The target was a DUF2325 domain-containing protein from Myxococcota.

Target sequence: MPPSKSAEPSTVLLLGGKGGLLRHYRDAVEEQGYKLRYFEKRLPSNQRRTLGKVALVVVMVNMMSHALLNQAREAADEGASVVYLKTASVSALRDALSRRA

Starting nanobody, numbered sequentially along the chain: EVQLQASGGGFVQPGGSLRLSCAASGSIFSYFPMGWFRQAPGKEREFVSAISSKSSGTSYYADSVKGRFTISRDNSKNTVYLQMNSLRAEDTATYYCAPASLGTSDYYYDYWGQGTQVTVSS

Modelled complex:
């Protein structure tokens, strides 16, 4: 779901990837009007409850911890909108988001 | 690297059957919902079918294939299947497997592989 004129943008939940690229991931996500929530290795239950409305889950399939694998699988099985990226690159993320906007 | 290998295509007459396989060996995609997609020459890739990652999982089908195609999976072999019956000329396409999202037929994956060709012709 694309962002609306509401005061709070919809969230992209990004799982995996390279933590050192966080600023660049955030730039790519915010270019499309979304808010980023990023978890490189774990999604603790207390933070999971604070996610709010998640418009999109992005899964960096080759840069995934075991802990995140189950979270990503559950989201996909529950019918979340999921983007699967084979690389952790910012350009792949940017391209995927622009095609959905 | 993620590798998804679709196989089992071939030439078949209208009304015939084929069974496609998608091996996900060495891939975490065996843990995810999986789907079949197809692309005919000159057309956009389209959704065919998807199946939940769960052993008792729900299956989904494009309207054009309901009642003729059956998706299944064998998690012990990390393989997803598409049984295609009552094939028609309009089913001619290259068939691809990929992880799916069960809440939408639209998703993005930046590698599709070569797929397997299905040709339905007299």

All structures and binding effects described here were predicted by computation, and none was tested experimentally.

## Trial 1: Ser53Tyr

Ser53, in the binder's CDR2, lay against Arg73 of a target helix and hydrogen-bonded to the neighboring Asp77 through both backbone and side chain. The Ser53Tyr variant showed poorer predicted binding than the starting design, which was retained. No reliable bound arrangement emerged, so the contacts offered no explanation.

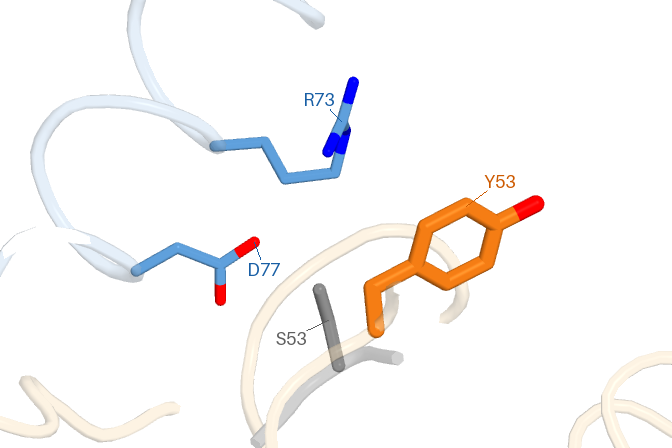
Ser53Tyr beside target Arg73 and Asp77, with the old side chain in gray, the new one in orange and target residues in blue. The close-ups each come from a single predicted structure, whose polar contacts are dashed; the description keeps to bonds found in a majority of the models.

## Trial 2: Pro33Met

The binder's Pro33, in CDR1, rested on target Ala76 and Asp77. The prediction for Pro33Met was of much weaker binding than for the starting design. The variant could not be placed on the target with confidence. Proline is compact and restrains the backbone, and a long, flexible methionine may have sacrificed both advantages.

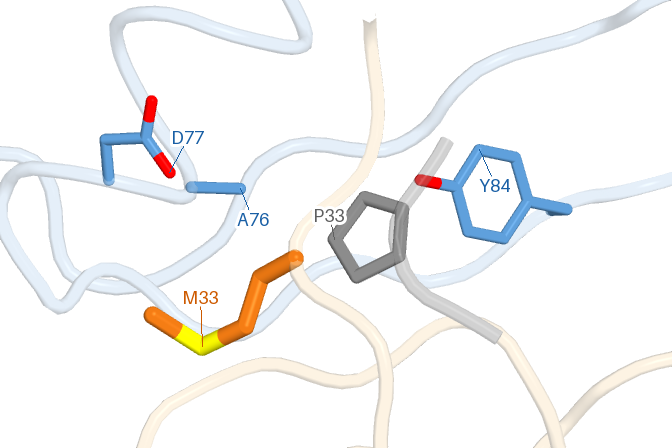
Pro33Met with target Ala76, Asp77 and Tyr84.

## Trial 3: Ala100Val

In the binder's CDR3, Ala100 formed a hydrogen bond from its backbone to Tyr84, on a target strand. In the Ala100Val variant, modeled recognition of the target was better, and it became the best design so far.

Valine kept that bond. Elsewhere, binder Tyr31 gained contact with target Arg73, and binder Asp106 formed a backbone pairing with target Val82, although Ser101 of the binder no longer packed against that valine. Because β-branched residues favor extended backbones, the substitution may have helped CDR3 align with the strand.

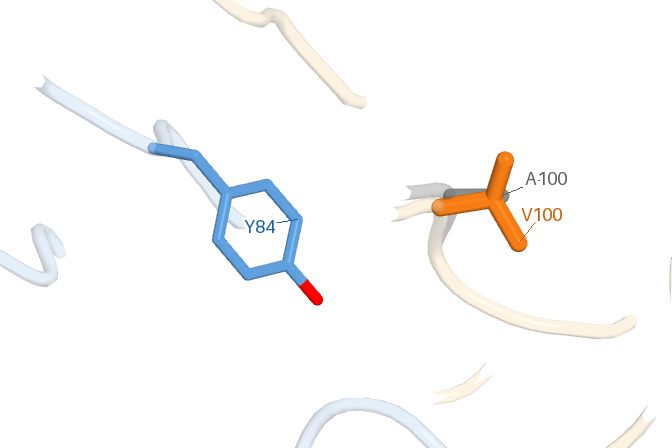
Ala100Val beside target Tyr84.

## Trial 4: Asp110Trp

Asp110, later in the binder's CDR3, paired its backbone with target Tyr84, lay against Leu85 and hydrogen-bonded to the backbone of Lys86. In this binder, Asp110Trp was predicted to reduce binding sharply, and it was discarded. Modeling yielded no dependable complex. A bulky indole was probably a poor replacement for a small hydrogen-bond acceptor so near the target's main chain.

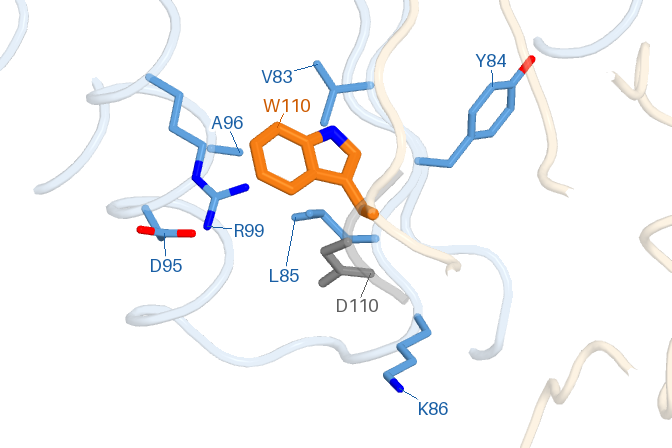
Asp110Trp with target Val83, Tyr84, Leu85, Lys86, Asp95, Ala96 and Arg99.

## Trial 5: Ser52Thr

In the best design so far, CDR2 residue Ser52 only grazed target Asp77. With Ser52Thr, computed binding went down, so serine stayed.

Threonine made equally marginal contact, but CDR3 shifted. Binder Ser101 gained contacts with target Ser81 and the Val82 backbone, while binder Leu102 and Asp106 lost their backbone pairings with target Ala76 and Val82, respectively. Binder Thr104 also left target Gly79. The added methyl group may thus have acted indirectly, by disturbing the neighboring loop.

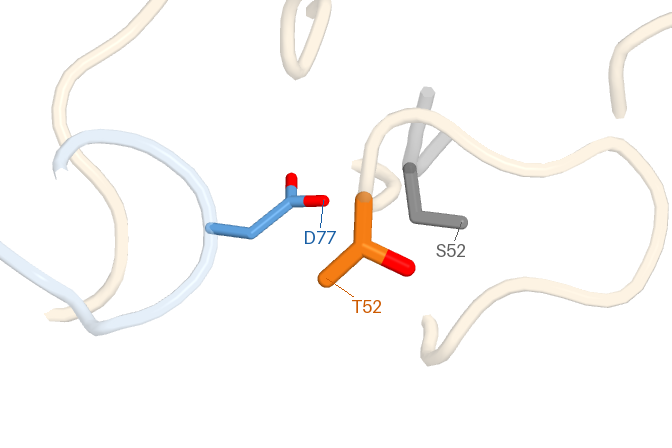
Ser52Thr near target Asp77.

## Trial 6: Ser53Tyr

Ser53Tyr was next made in the binder carrying Val100, where the serine still touched target Arg73 and hydrogen-bonded to Asp77. Put simply, the substitution was expected to make this binder hold the target more tightly, and it was carried forward.

Tyrosine packed against both target residues and preserved the backbone bond to Asp77. Binder Ser52 now hydrogen-bonded to that aspartate, and binder Phe32 reached target Val59, although binder Tyr31 lost its packing with Arg73. An aromatic ring can lie favorably along an arginine side chain. Since the same substitution had fared worse in trial 1, its benefit appeared to depend on Val100, perhaps through a better-seated CDR3.

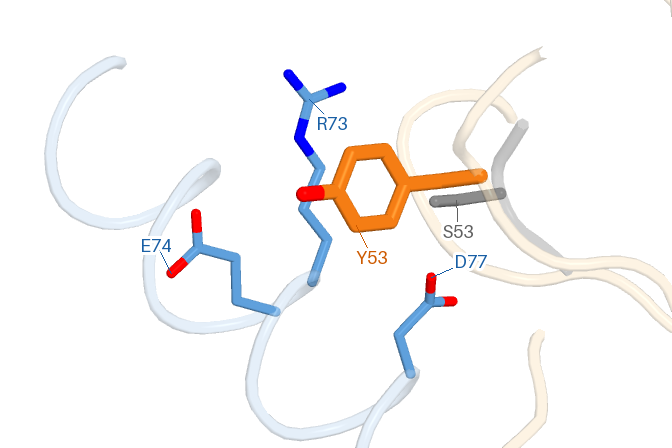
Ser53Tyr with target Arg73, Glu74 and Asp77.

## Trial 7: Asp106Leu

The binder's CDR3 residue Asp106 formed a salt bridge with target Arg100, touched and hydrogen-bonded to Ser81, and paired with the Val82 backbone. The Asp106Leu variant showed far poorer predicted binding and was set aside.

Leucine scarcely reached any of these partners, and binder Phe32 lost contact with target Val59. Although similar to aspartate in shape, leucine offers neither charge nor side-chain hydrogen bonding, which this polar site probably required.

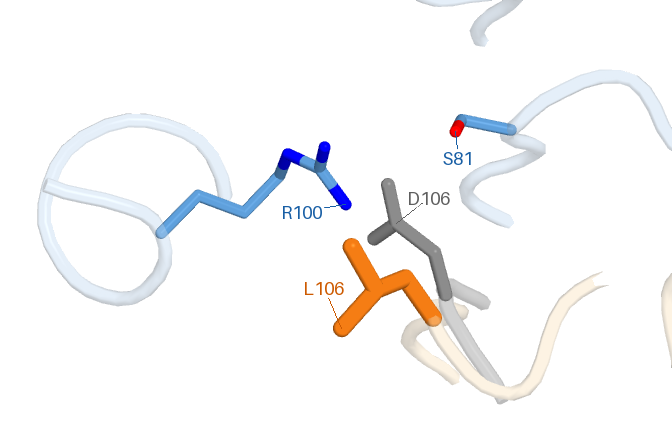
Asp106Leu beside target Ser81 and Arg100.

## Trial 8: Tyr109His

Tyr109 of the binder's CDR3 packed against target Tyr84. For Tyr109His, binding was predicted to weaken relative to the best design so far, and tyrosine was kept.

Histidine made only glancing contact with Tyr84. Binder Asp106 and Tyr108 lost their backbone bonds to target Val82, and binder Phe32 parted from target Val59, while binder Tyr31 regained packing on target Arg73. The smaller, more polar ring apparently covered Tyr84 less well, which may have loosened the adjacent strand pairing.

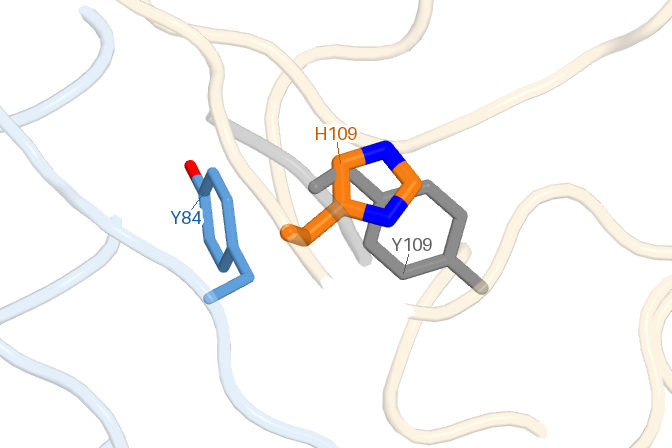
Tyr109His beside target Tyr84.

## Trial 9: Asp110Ile

In the best design so far, binder Asp110 hydrogen-bonded to the backbone of target Lys86. In the Asp110Ile variant, computed recognition of the target was poorer, and the substitution was dropped.

Isoleucine made no persistent contact, although the adjacent binder residue, Tyr111, picked up a bond to the Lys86 backbone. Together with the larger penalty for tryptophan, this suggested that the position favored a small polar side chain over hydrophobic bulk.

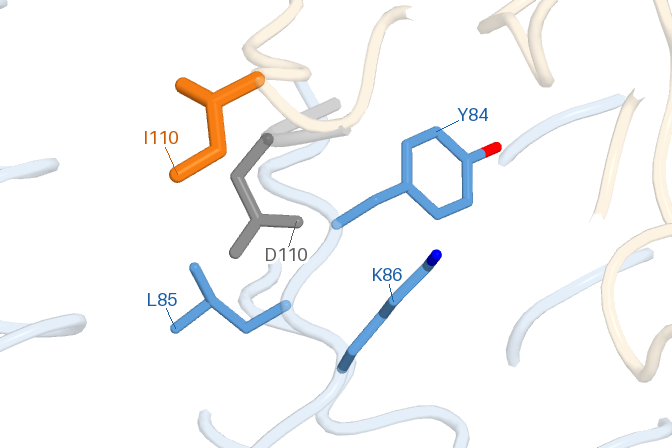
Asp110Ile with target Tyr84, Leu85 and Lys86.

## Trial 10: Pro99Leu

Pro99, at the start of the binder's CDR3, also rested on target Tyr84. In this binder, Pro99Leu greatly reduced predicted binding and was not adopted. Its position on the target remained uncertain. Leucine may have crowded Tyr84 or removed a backbone restraint that shaped the loop.

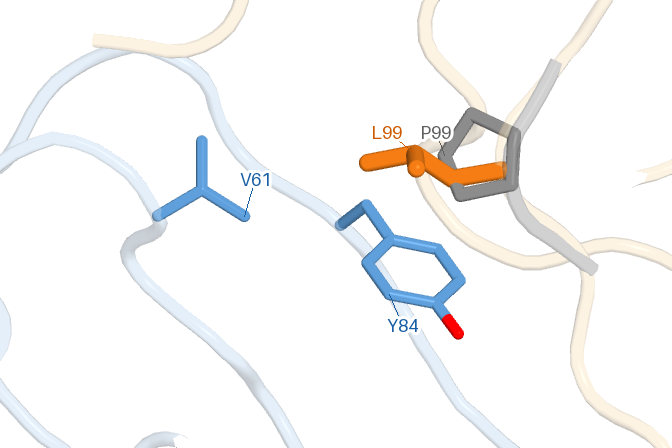
Pro99Leu, laid onto the earlier design's pose, with target Val61 and Tyr84.

## Trial 11: Ser101His

The binder's Ser101, in CDR3, hydrogen-bonded to the backbones of target Ala76 and Ala80 and touched Val82, where the helix gave way to a loop and then a strand. With Ser101His, modeled binding fell steeply, so serine remained. No convincing complex was obtained. An imidazole ring was probably too large for a niche that accommodated a hydroxyl group.

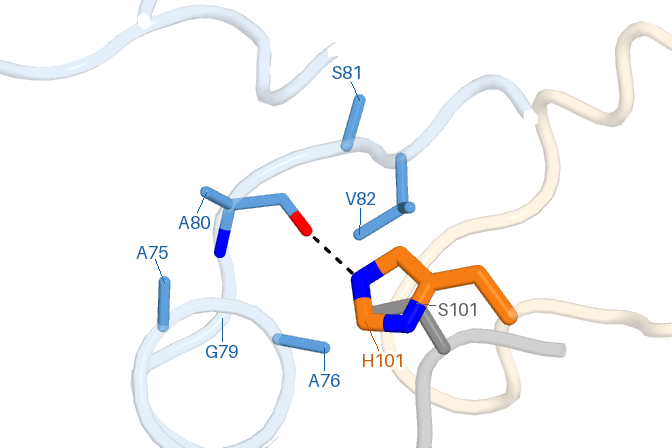
Ser101His with target Ala75, Ala76, Gly79, Ala80, Ser81 and Val82.

## Trial 12: Phe29Val

Phe29, in the binder's CDR1, lay against Val61 in a target loop. Phe29Val was predicted to make the binder adhere more tightly, and it joined Val100 and Tyr53 in the best design so far.

Valine maintained the contact with Val61, while binder Ile28 lost its own. A smaller hydrophobic group evidently sufficed, but the contacts did not explain the improvement.

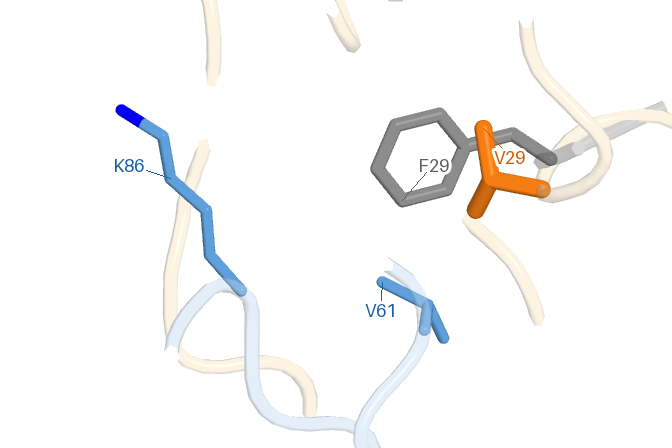
Phe29Val with target Val61 and Lys86.

## Trial 13: Tyr53Leu

The binder's Tyr53 packed on target Arg73 and Asp77, with a backbone hydrogen bond to the latter. The Tyr53Leu variant showed much poorer computed binding, and tyrosine was retained. The variant had no well-defined placement on the target. Serine and tyrosine had each supported a bound model, so a wholly nonpolar side chain may have been ill suited to this charged patch.

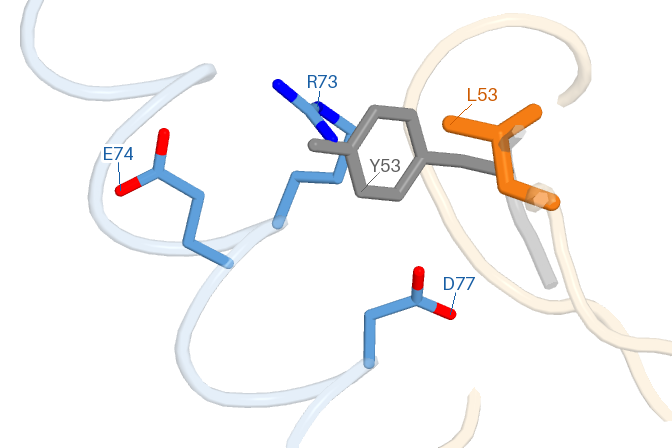
Tyr53Leu with target Arg73, Glu74 and Asp77.

## Trial 14: Tyr31Asp

In the binder's CDR1, Tyr31 covered target Leu69 and hydrogen-bonded through its backbone to Arg73. Tyr31Asp was rejected, with binding predicted to be greatly weakened relative to the best design so far. No trustworthy binding mode was found. Although aspartate might in principle attract Arg73, exchanging an aromatic ring for a charge beside Leu69 probably cost hydrophobic packing.

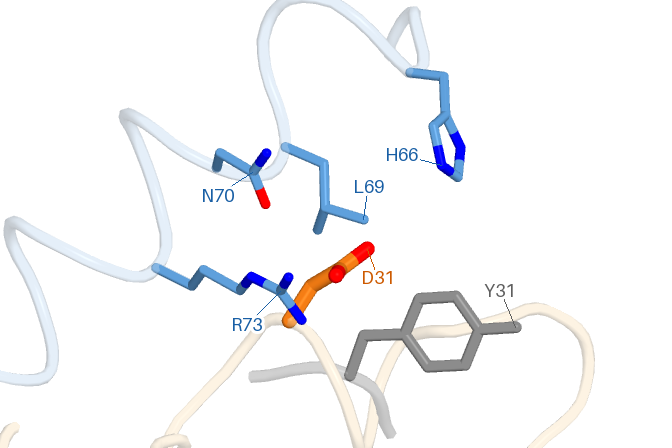
Tyr31Asp, laid onto the earlier design's pose, with target His66, Leu69, Asn70 and Arg73.

## Trial 15: Ser101Asn

Binder Ser101 still hydrogen-bonded to the backbones of target Ala76 and Ala80. In the Ser101Asn variant, predicted recognition of the target was far poorer, and it was not kept. Modeling did not settle on a credible complex. Asparagine, like histidine, can form hydrogen bonds, so the two results suggested that serine's small size and geometry mattered as well as its polarity.

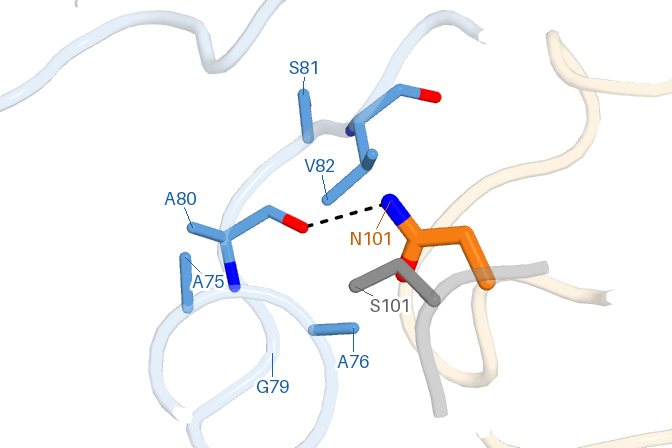
Ser101Asn with target Ala75, Ala76, Gly79, Ala80, Ser81 and Val82.

## Trial 16: Pro33Tyr

The binder's Pro33 now contacted target Arg73 as well as Ala76 and Asp77. In this binder, Pro33Tyr was computed to reduce binding severely, and proline was preserved. The bound arrangement could not be established. As with methionine, the likely causes were excess bulk against the helix and the loss of proline's rigidity.

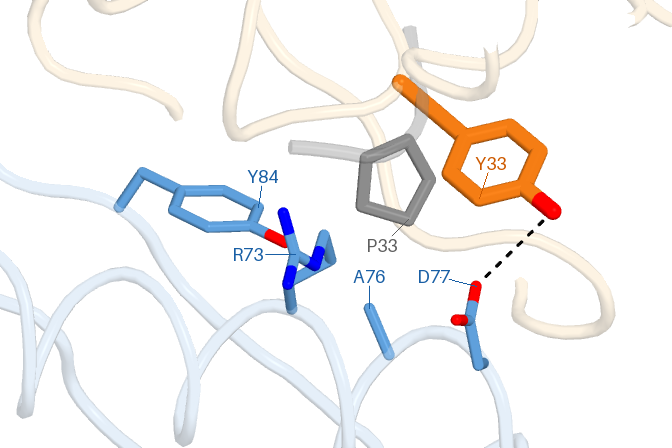
Pro33Tyr with target Arg73, Ala76, Asp77 and Tyr84.

## The final design and the target's preferences

The best design overall carried Phe29Val+Ser53Tyr+Ala100Val. It had a confidently modeled interface and was predicted to bind far better than the starting nanobody.

Final sequence: EVQLQASGGGFVQPGGSLRLSCAASGSIVSYFPMGWFRQAPGKEREFVSAISYKSSGTSYYADSVKGRFTISRDNSKNTVYLQMNSLRAEDTATYYCAPVSLGTSDYYYDYWGQGTQVTVSS

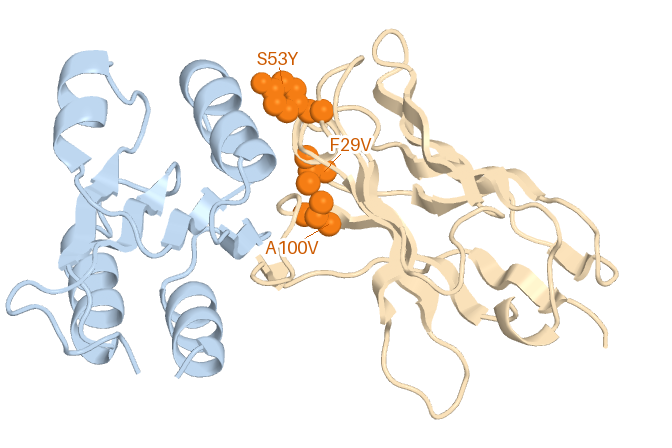
The final complex, with the target in pale blue, the binder in pale orange and side chains that differ from the start as orange spheres.

Along the target strand, the predictions favored a CDR3 that paired its backbone with Val82 and Tyr84 through binder Asp106, Tyr108 and Asp110. Valine was preferred to alanine at binder position 100, and Pro99 and Tyr109 supplied packing against target Tyr84. Polar anchors flanked this region: serine at 101 for the target's Ala76 and Ala80 backbones, aspartate at 106 for target Ser81 and Arg100, and aspartate at 110 for the target's Lys86 backbone.

Against the target helix spanning Leu69 to Asp77, the predictions favored tyrosine at binder position 31, compact proline at 33, serine at 52 and, once Val100 was present, tyrosine at 53. A small hydrophobic residue at 29 suited target Val61. Binder Phe32 and Tyr108 made broad contacts, but neither was varied.

The changes to avoid, according to these predictions, were replacing either proline, enlarging Ser52 or Ser101, substituting hydrophobic residues for the aspartates at 106 and 110, and exchanging the tyrosines at 31, 53 and 109 for aspartate, leucine and histidine, respectively.